# Changing a nanobody against an Algoriphagus receiver domain

The surface this nanobody covers is made of two helices, the strand between them and the adjoining loops. It belongs to a response regulator receiver domain-containing protein from Algoriphagus.

Target: MKIKLLIIDDDKVSLLIAEKFLIVSGIKKIVQEILIFNKPIDALKLLFAAEDNDEMCQLWILLDINMPKISGWDFLNRVESVDLKKDVKVIMLTSSISEEDKNRAASYNSVYGYISKPLDMDKCNEIKQIILNSENGI

Starting nanobody: DVQLQESGGGLVQAGGSLRLSCAASGSVDSFFTMGWWRQAPGKEREFVARIFVGGRTDLADSVKGRFTISIDSAENTLALQMNRLKPEDTAVYYCFAQLGSGYWGQGTQVTVSS

Predicted complex (target, then binder):
């Protein structure tokens, strides 16, 4: 099974920092691709594209909350409003530390983790552990 | 560091019930995820059940309808109620909690005899 990691954040600096830390952490031993999206709409287009019959793959998304036009909440609502016929799992990667936002994120069926920015090596290891321990529906 | 301690394992006849508990050194309501994994001899560790903050749950298909996962905030424990046990449920059951790193308990043996 192929795993693709998408990072969605309107802040280009946050994207570069996250990608760098994740690569240094050795996450490429677990995931085959890292894709970064400065605009959530472009990630939605990828997710809603017609079924690709090339391979079975699992999609993991690191998702920021506070983005203009399409927030992380708007993104989650769109992903969960339809049957994507894709295995999509989300970890929130956000500057919000509020318990309200954490509890809200946990109510989404696609969400498996909540991690505050900025990333460091411990948080990258947490991301890897969440991915490795996610065996729902093996 | 989070400390997790399982209890409630033992020997039970097929068709019987057991209730596992996991005590945590931190508040069980503070973890994003808690759950149970199990490992039978000669097999890889496999997912059994998890509960998210706020109460959403996931169960493995093999245990749906037989097992229930819950948090007891008053006792500060995670529980796994196991009903209609089968010999194939025989395993070491590990408590897991995710708060930053993932933390594992030492495991408790469950043996289901036919």
């Amino acid at each position: 099974m192929k795993i693709k990691l998408l990072i969605i954040d309107d802040d280009k600096v946050s994207l570069l920092i996250a990608e760098k830390f994740l690569i240094v952490s050795g996450i490429k031993k677990i995931v085959q691709e890292i894709l970064i999206f400065n605009k959530p709409i472009d990630a939605l287009k990828l997710l809603f594209a017609a079924e690709d019959n090339d391979e079975m793959c699992q999609l993991w998304i690191l998702l920021d909350i506070n983005m203009p036009k399409i927030s992380g909440w708007d993104f989650l609502n769109r992903v969960e409003s339809v049957d994507l016929k894709k295995d999509v799992k989300v970890i929130m990667l956000t500057s919000s530390i509020s318990e309200e936002d954490k509890n809200r994120a946990a109510s989404y069926n696609s969400v498996y983790g909540y991690i505050s920015k900025p990333l460091d090596m411990d948080k990258c290891n947490e991301i890897k552990q969440i991915i490795l321990n996610s065996e729902n529906g093996i | 560091d989070v400390q997790l301690q399982e209890s409630g394992g033992g020997l039970v006849q097929a068709g019987g019930s057991l209730r596992l508990s996991c005590a945590a050194s931190g508040s069980v309501d503070s973890f994003f995820t808690m759950g149970w994994w199990r490992q039978a001899p000669g097999k890889e560790r496999e997912f059994v059940a998890r509960i998210f903050v706020g109460g959403r749950t996931d169960l493995a298909d093999s245990v749906k309808g037989r097992f229930t996962i819950s948090i007891d905030s008053a006792e500060n424990t995670l529980a796994l109620q196991m009903n209609r046990l089968k010999p194939e449920d025989t395993a070491v059951y590990y408590c897991f909690a995710q708060l930053g790193s993932g933390y594992w308990g030492q495991g408790t043996q469950v043996t289901v005899s036919s």

Structures and binding outcomes here all come from computation, not measurement. Numbering runs sequentially along each chain, with no antibody scheme. Every change is to the nanobody, and each mutant is built on and compared with the best design so far, the baseline.

## T33->I + F52->I

Would T33->I + F52->I likely compromise the nanobody's hold on the target?

Result: Yes, severely, by prediction. In the baseline, T33 in CDR1 grazes target Y112, while F52 in CDR2 rests against it. The mutant has no reliable pose. Losing an aromatic partner for the tyrosine may be the cause, but the two changes can't be separated.

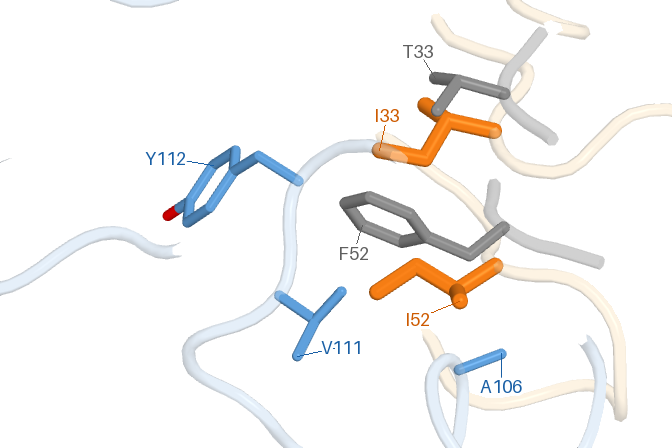
F52->I and T33->I near target A106, V111 and Y112, with old side chains gray, new ones orange and target residues blue. In every panel, a dashed line is a polar contact in that particular model; the text goes by what most predictions agree on, which may be fewer bonds.

## D58->Q + Q98->F

How is binding affected by D58->Q + Q98->F?

Result: Very negatively, in the model. D58 in CDR2 brushes target Y112 and N136, and Q98 in CDR3 lies against target I130. Phenylalanine might seem a natural neighbor for isoleucine, yet no dependable complex emerges, and either change could be responsible.

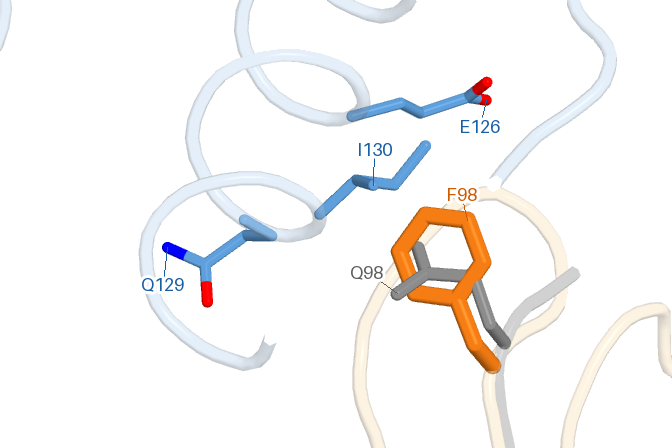
Q98->F beside target E126, Q129 and I130.

## F32->I

How does F32->I stack up against the baseline?

Result: Far behind on predicted binding. F32 in CDR1 nestles among target K102, A106, V111, Y112, G113 and Y114, where helix, loop and strand meet. With isoleucine, the pose becomes uncertain. A shorter, branched side chain probably can't fill the space as a flat ring does.

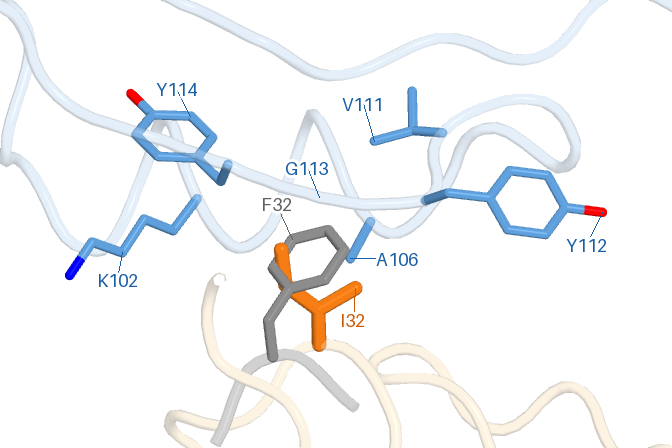
F32->I among target K102, A106, V111, Y112, G113 and Y114.

## D58->E

Would D58->E likely weaken the hold?

Result: Unlikely; the predicted hold tightens. Aspartate only skims target Y112, whereas glutamate hydrogen-bonds to it and packs against it. The extra methylene seems to bring the same charge within reach. E58 joins the baseline.

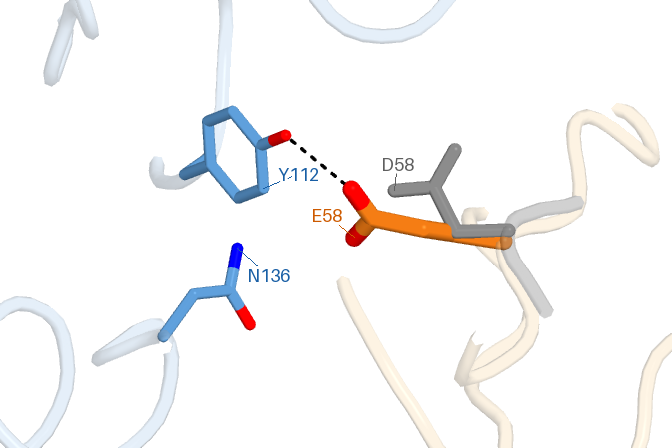
D58->E with target Y112 and N136.

## F52->L

What does F52->L do to binding?

Result: It is predicted to hurt badly. Leucine keeps this CDR2 position hydrophobic, but the model can no longer place the nanobody with confidence. Since this change comes alone, it suggests that the contact with target Y112 depends on the ring's size or shape.

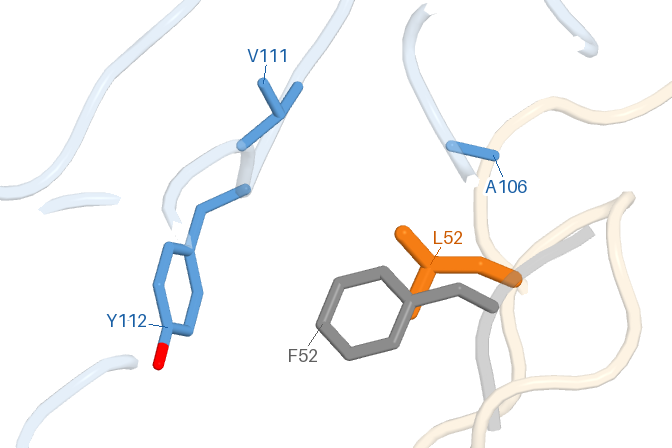
F52->L near target A106, V111 and Y112.

## F32->Y + G100->H

Where does F32->Y + G100->H stand against the baseline?

Result: Well behind, as computed. Y32 keeps most of phenylalanine's contacts and adds a hydrogen bond to the backbone of target A106, but stops packing against V111. In CDR3, G100 grazes target E126, and H100 only grazes D122 and E126. These modest differences don't explain so large a drop.

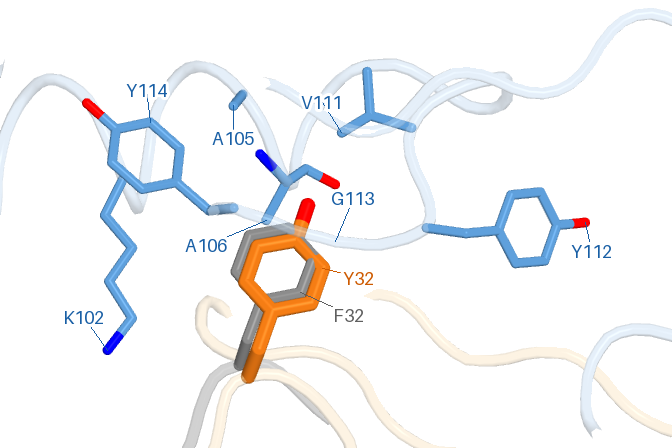
F32->Y among target K102, A105, A106, V111, Y112, G113 and Y114.

## F96->S + G100->N

Would F96->S + G100->N likely loosen the grip?

Result: Unlikely; the modelled grip gets firmer. In CDR3, F96 only brushes target N133, and S96 makes no lasting contact. Where G100 skimmed target E126, N100 hydrogen-bonds to strand residue S116, including its backbone, and leans on K123. An amide suits such a spot because it can both donate and accept hydrogen bonds.

The pose also shifts: nanobody F32 picks up target A105, V53 meets target K102 and N103, and G102 loses its backbone bond to target Q129. Neither change is tested alone on this baseline, so they share the credit, and both carry forward.

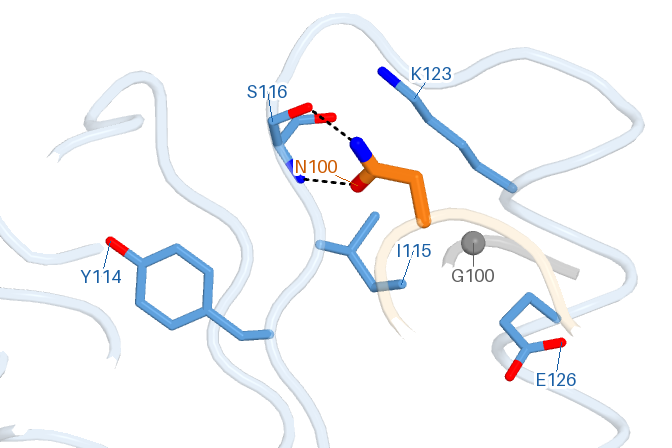
G100->N with target Y114, I115, S116, K123 and E126.

## F52->Q + N100->K

How does binding respond to F52->Q + N100->K?

Result: Very poorly, the model predicts, with no trustworthy pose. Glutamine removes the ring beside target Y112. Lysine replaces the amide bonded to target S116 and may put a positive charge near K123. Either could be costly.

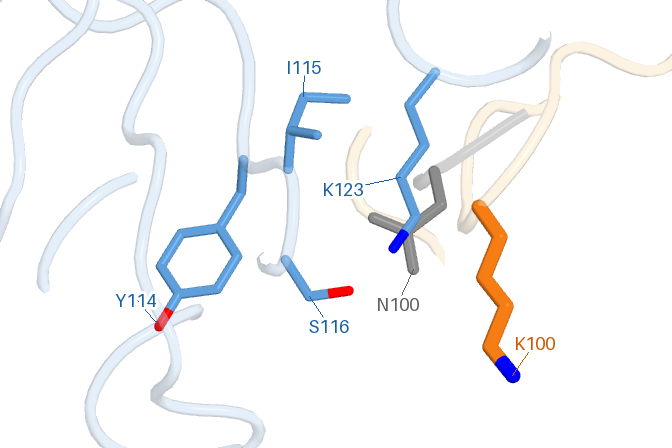
N100->K laid onto the baseline pose, with target Y114, I115, S116 and K123.

## F52->L + S96->F

How does F52->L + S96->F compare with the baseline?

Result: It trails far behind in predicted binding. F52 again gives up its ring beside target Y112, while S96, which has no steady contact, reverts to phenylalanine. No convincing pose results. F52->L already had that effect alone, so this says little about position 96.

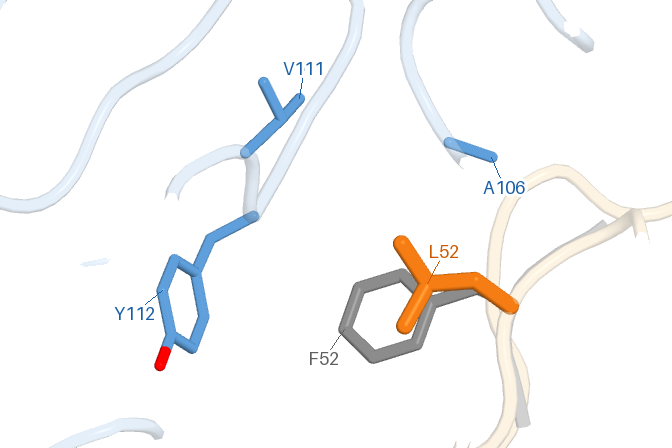
F52->L beside target A106, V111 and Y112.

## E58->Y + N100->H

Would E58->Y + N100->H likely undermine the hold?

Result: Yes, the expected loss is large. Bulkier rings replace the side chains that hydrogen-bond to target Y112 and S116, and the pose becomes unreliable. Both rings can form hydrogen bonds, but perhaps not with the geometry needed here.

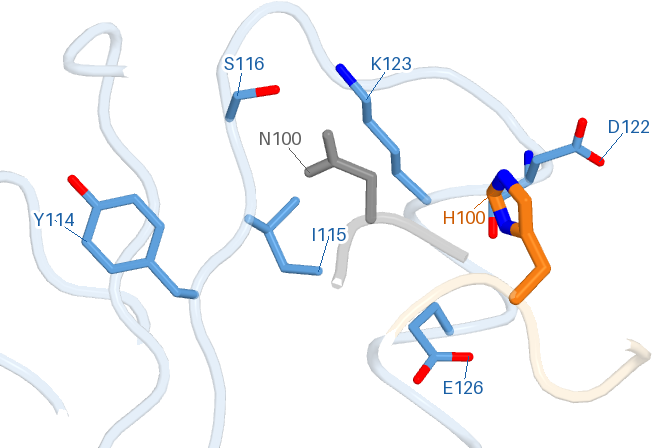
N100->H laid onto the baseline pose, with target Y114, I115, S116, D122, K123 and E126.

## L99->S + N100->S

How is binding affected by L99->S + N100->S?

Result: Predicted binding falls sharply. In CDR3, L99 lightly touches target K102, Y114 and I115, and S99 still brushes Y114 and I115. S100 loses the hydrogen bonds to target S116 and merely skims that area. Serine may be too short, though losing the leucine could also matter.

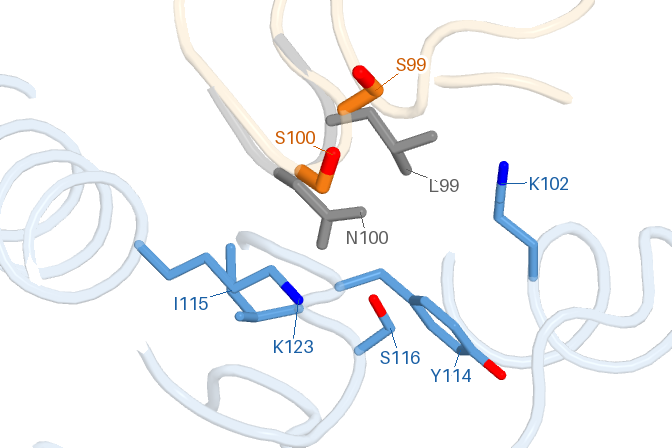
N100->S and L99->S near target K102, Y114, I115, S116 and K123.

## E58->D + N100->G

How does E58->D + N100->G measure up to the baseline?

Result: Far behind, by prediction. D58 returns to grazing target Y112. G100 trades the S116 bonds for a backbone bond to target E126, while nanobody G102 loses its own bond to E126. Only S96 now differs from the start, so it apparently can't sustain the gains by itself.

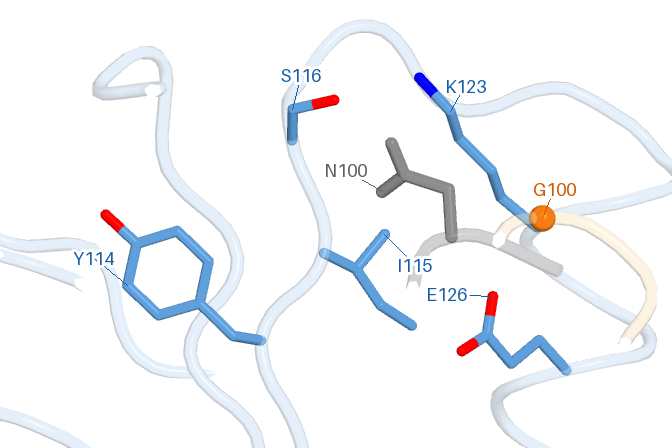
N100->G with target Y114, I115, S116, K123 and E126.

## G102->Y

Would G102->Y likely compromise the hold?

Result: Yes, it is predicted to weaken, though not drastically. G102 in CDR3 hydrogen-bonds through its backbone to target E126, while Y102 packs against Q129 instead. Glycine's small size and flexibility may be what let the loop make that bond.

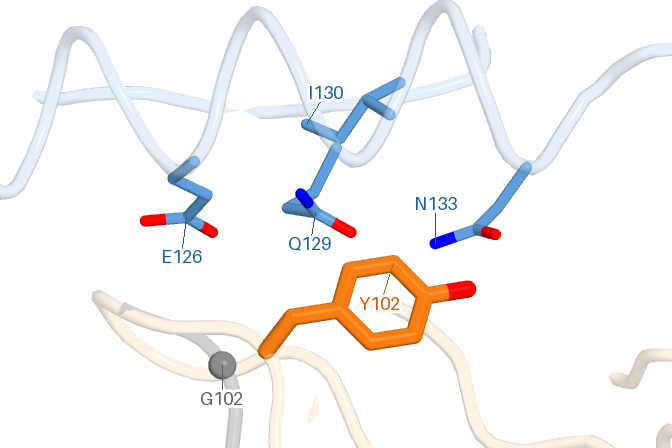
G102->Y near target E126, Q129, I130 and N133.

## F32->M

What happens to binding with F32->M?

Result: It drops steeply in the model. F32 fills the hollow lined by target K102, A105, A106 and V111 through Y114, and with methionine no clear pose is found. A flexible hydrophobic chain seems a poor substitute for a rigid ring.

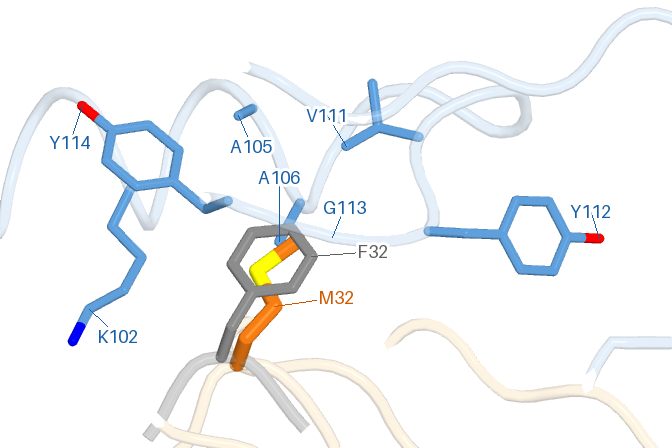
F32->M among target K102, A105, A106, V111, Y112, G113 and Y114.

## F32->L + F52->H

How does F32->L + F52->H fare against the baseline?

Result: Far behind on computed binding, with no settled pose. Leucine takes the ring out of the hollow, and histidine offers target Y112 a smaller, more polar ring. The outcome fits earlier losses at both positions without isolating either.

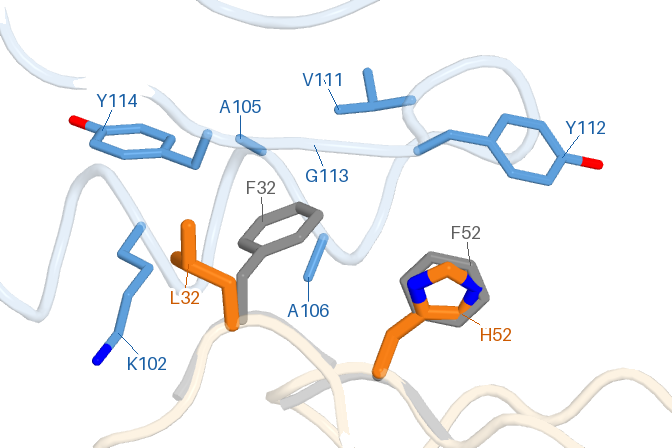
F32->L and F52->H laid onto the baseline pose, with target K102, A105, A106, V111, Y112, G113 and Y114.

## The final design

The best design is D58->E + F96->S + G100->N. It has a confidently modelled interface and is predicted to bind far better than the start.

Final nanobody: DVQLQESGGGLVQAGGSLRLSCAASGSVDSFFTMGWWRQAPGKEREFVARIFVGGRTELADSVKGRFTISIDSAENTLALQMNRLKPEDTAVYYCSAQLNSGYWGQGTQVTVSS

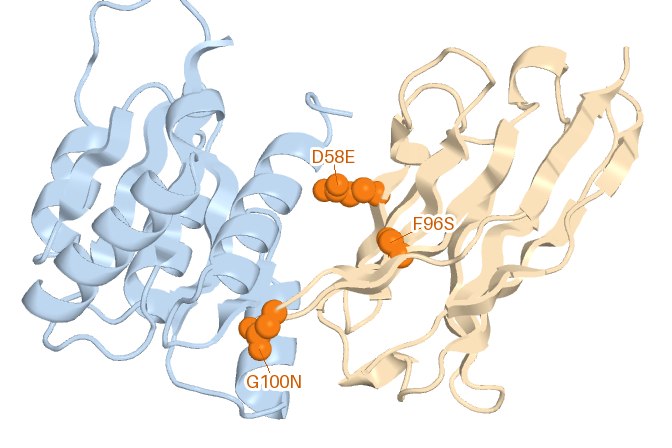
The whole final complex, with the target pale blue, the nanobody pale orange and the changed side chains as orange spheres.

## What this target wants

The predictions favor phenylalanine at nanobody position 32, filling the hollow between helix and strand, and at 52, against target Y112. They also favor polar side chains with the right reach: glutamate at 58 for target Y112, and asparagine at 100, introduced alongside S96, for target S116. Glycine at 102 lets the backbone meet target E126, which nanobody Q98 also hydrogen-bonds.

Nanobody R56 bonds to the target backbone at A106, Y108, N109 and V111, while R50 and framework W37 engage target N133. These positions were never varied, so their importance is inferred from contacts alone.

The predictions argue against non-aromatic replacements at 32 or 52, a shorter acid at 58 and a bulky ring at 102. Every mutant that replaces N100 also fares much worse, though always with a second change present.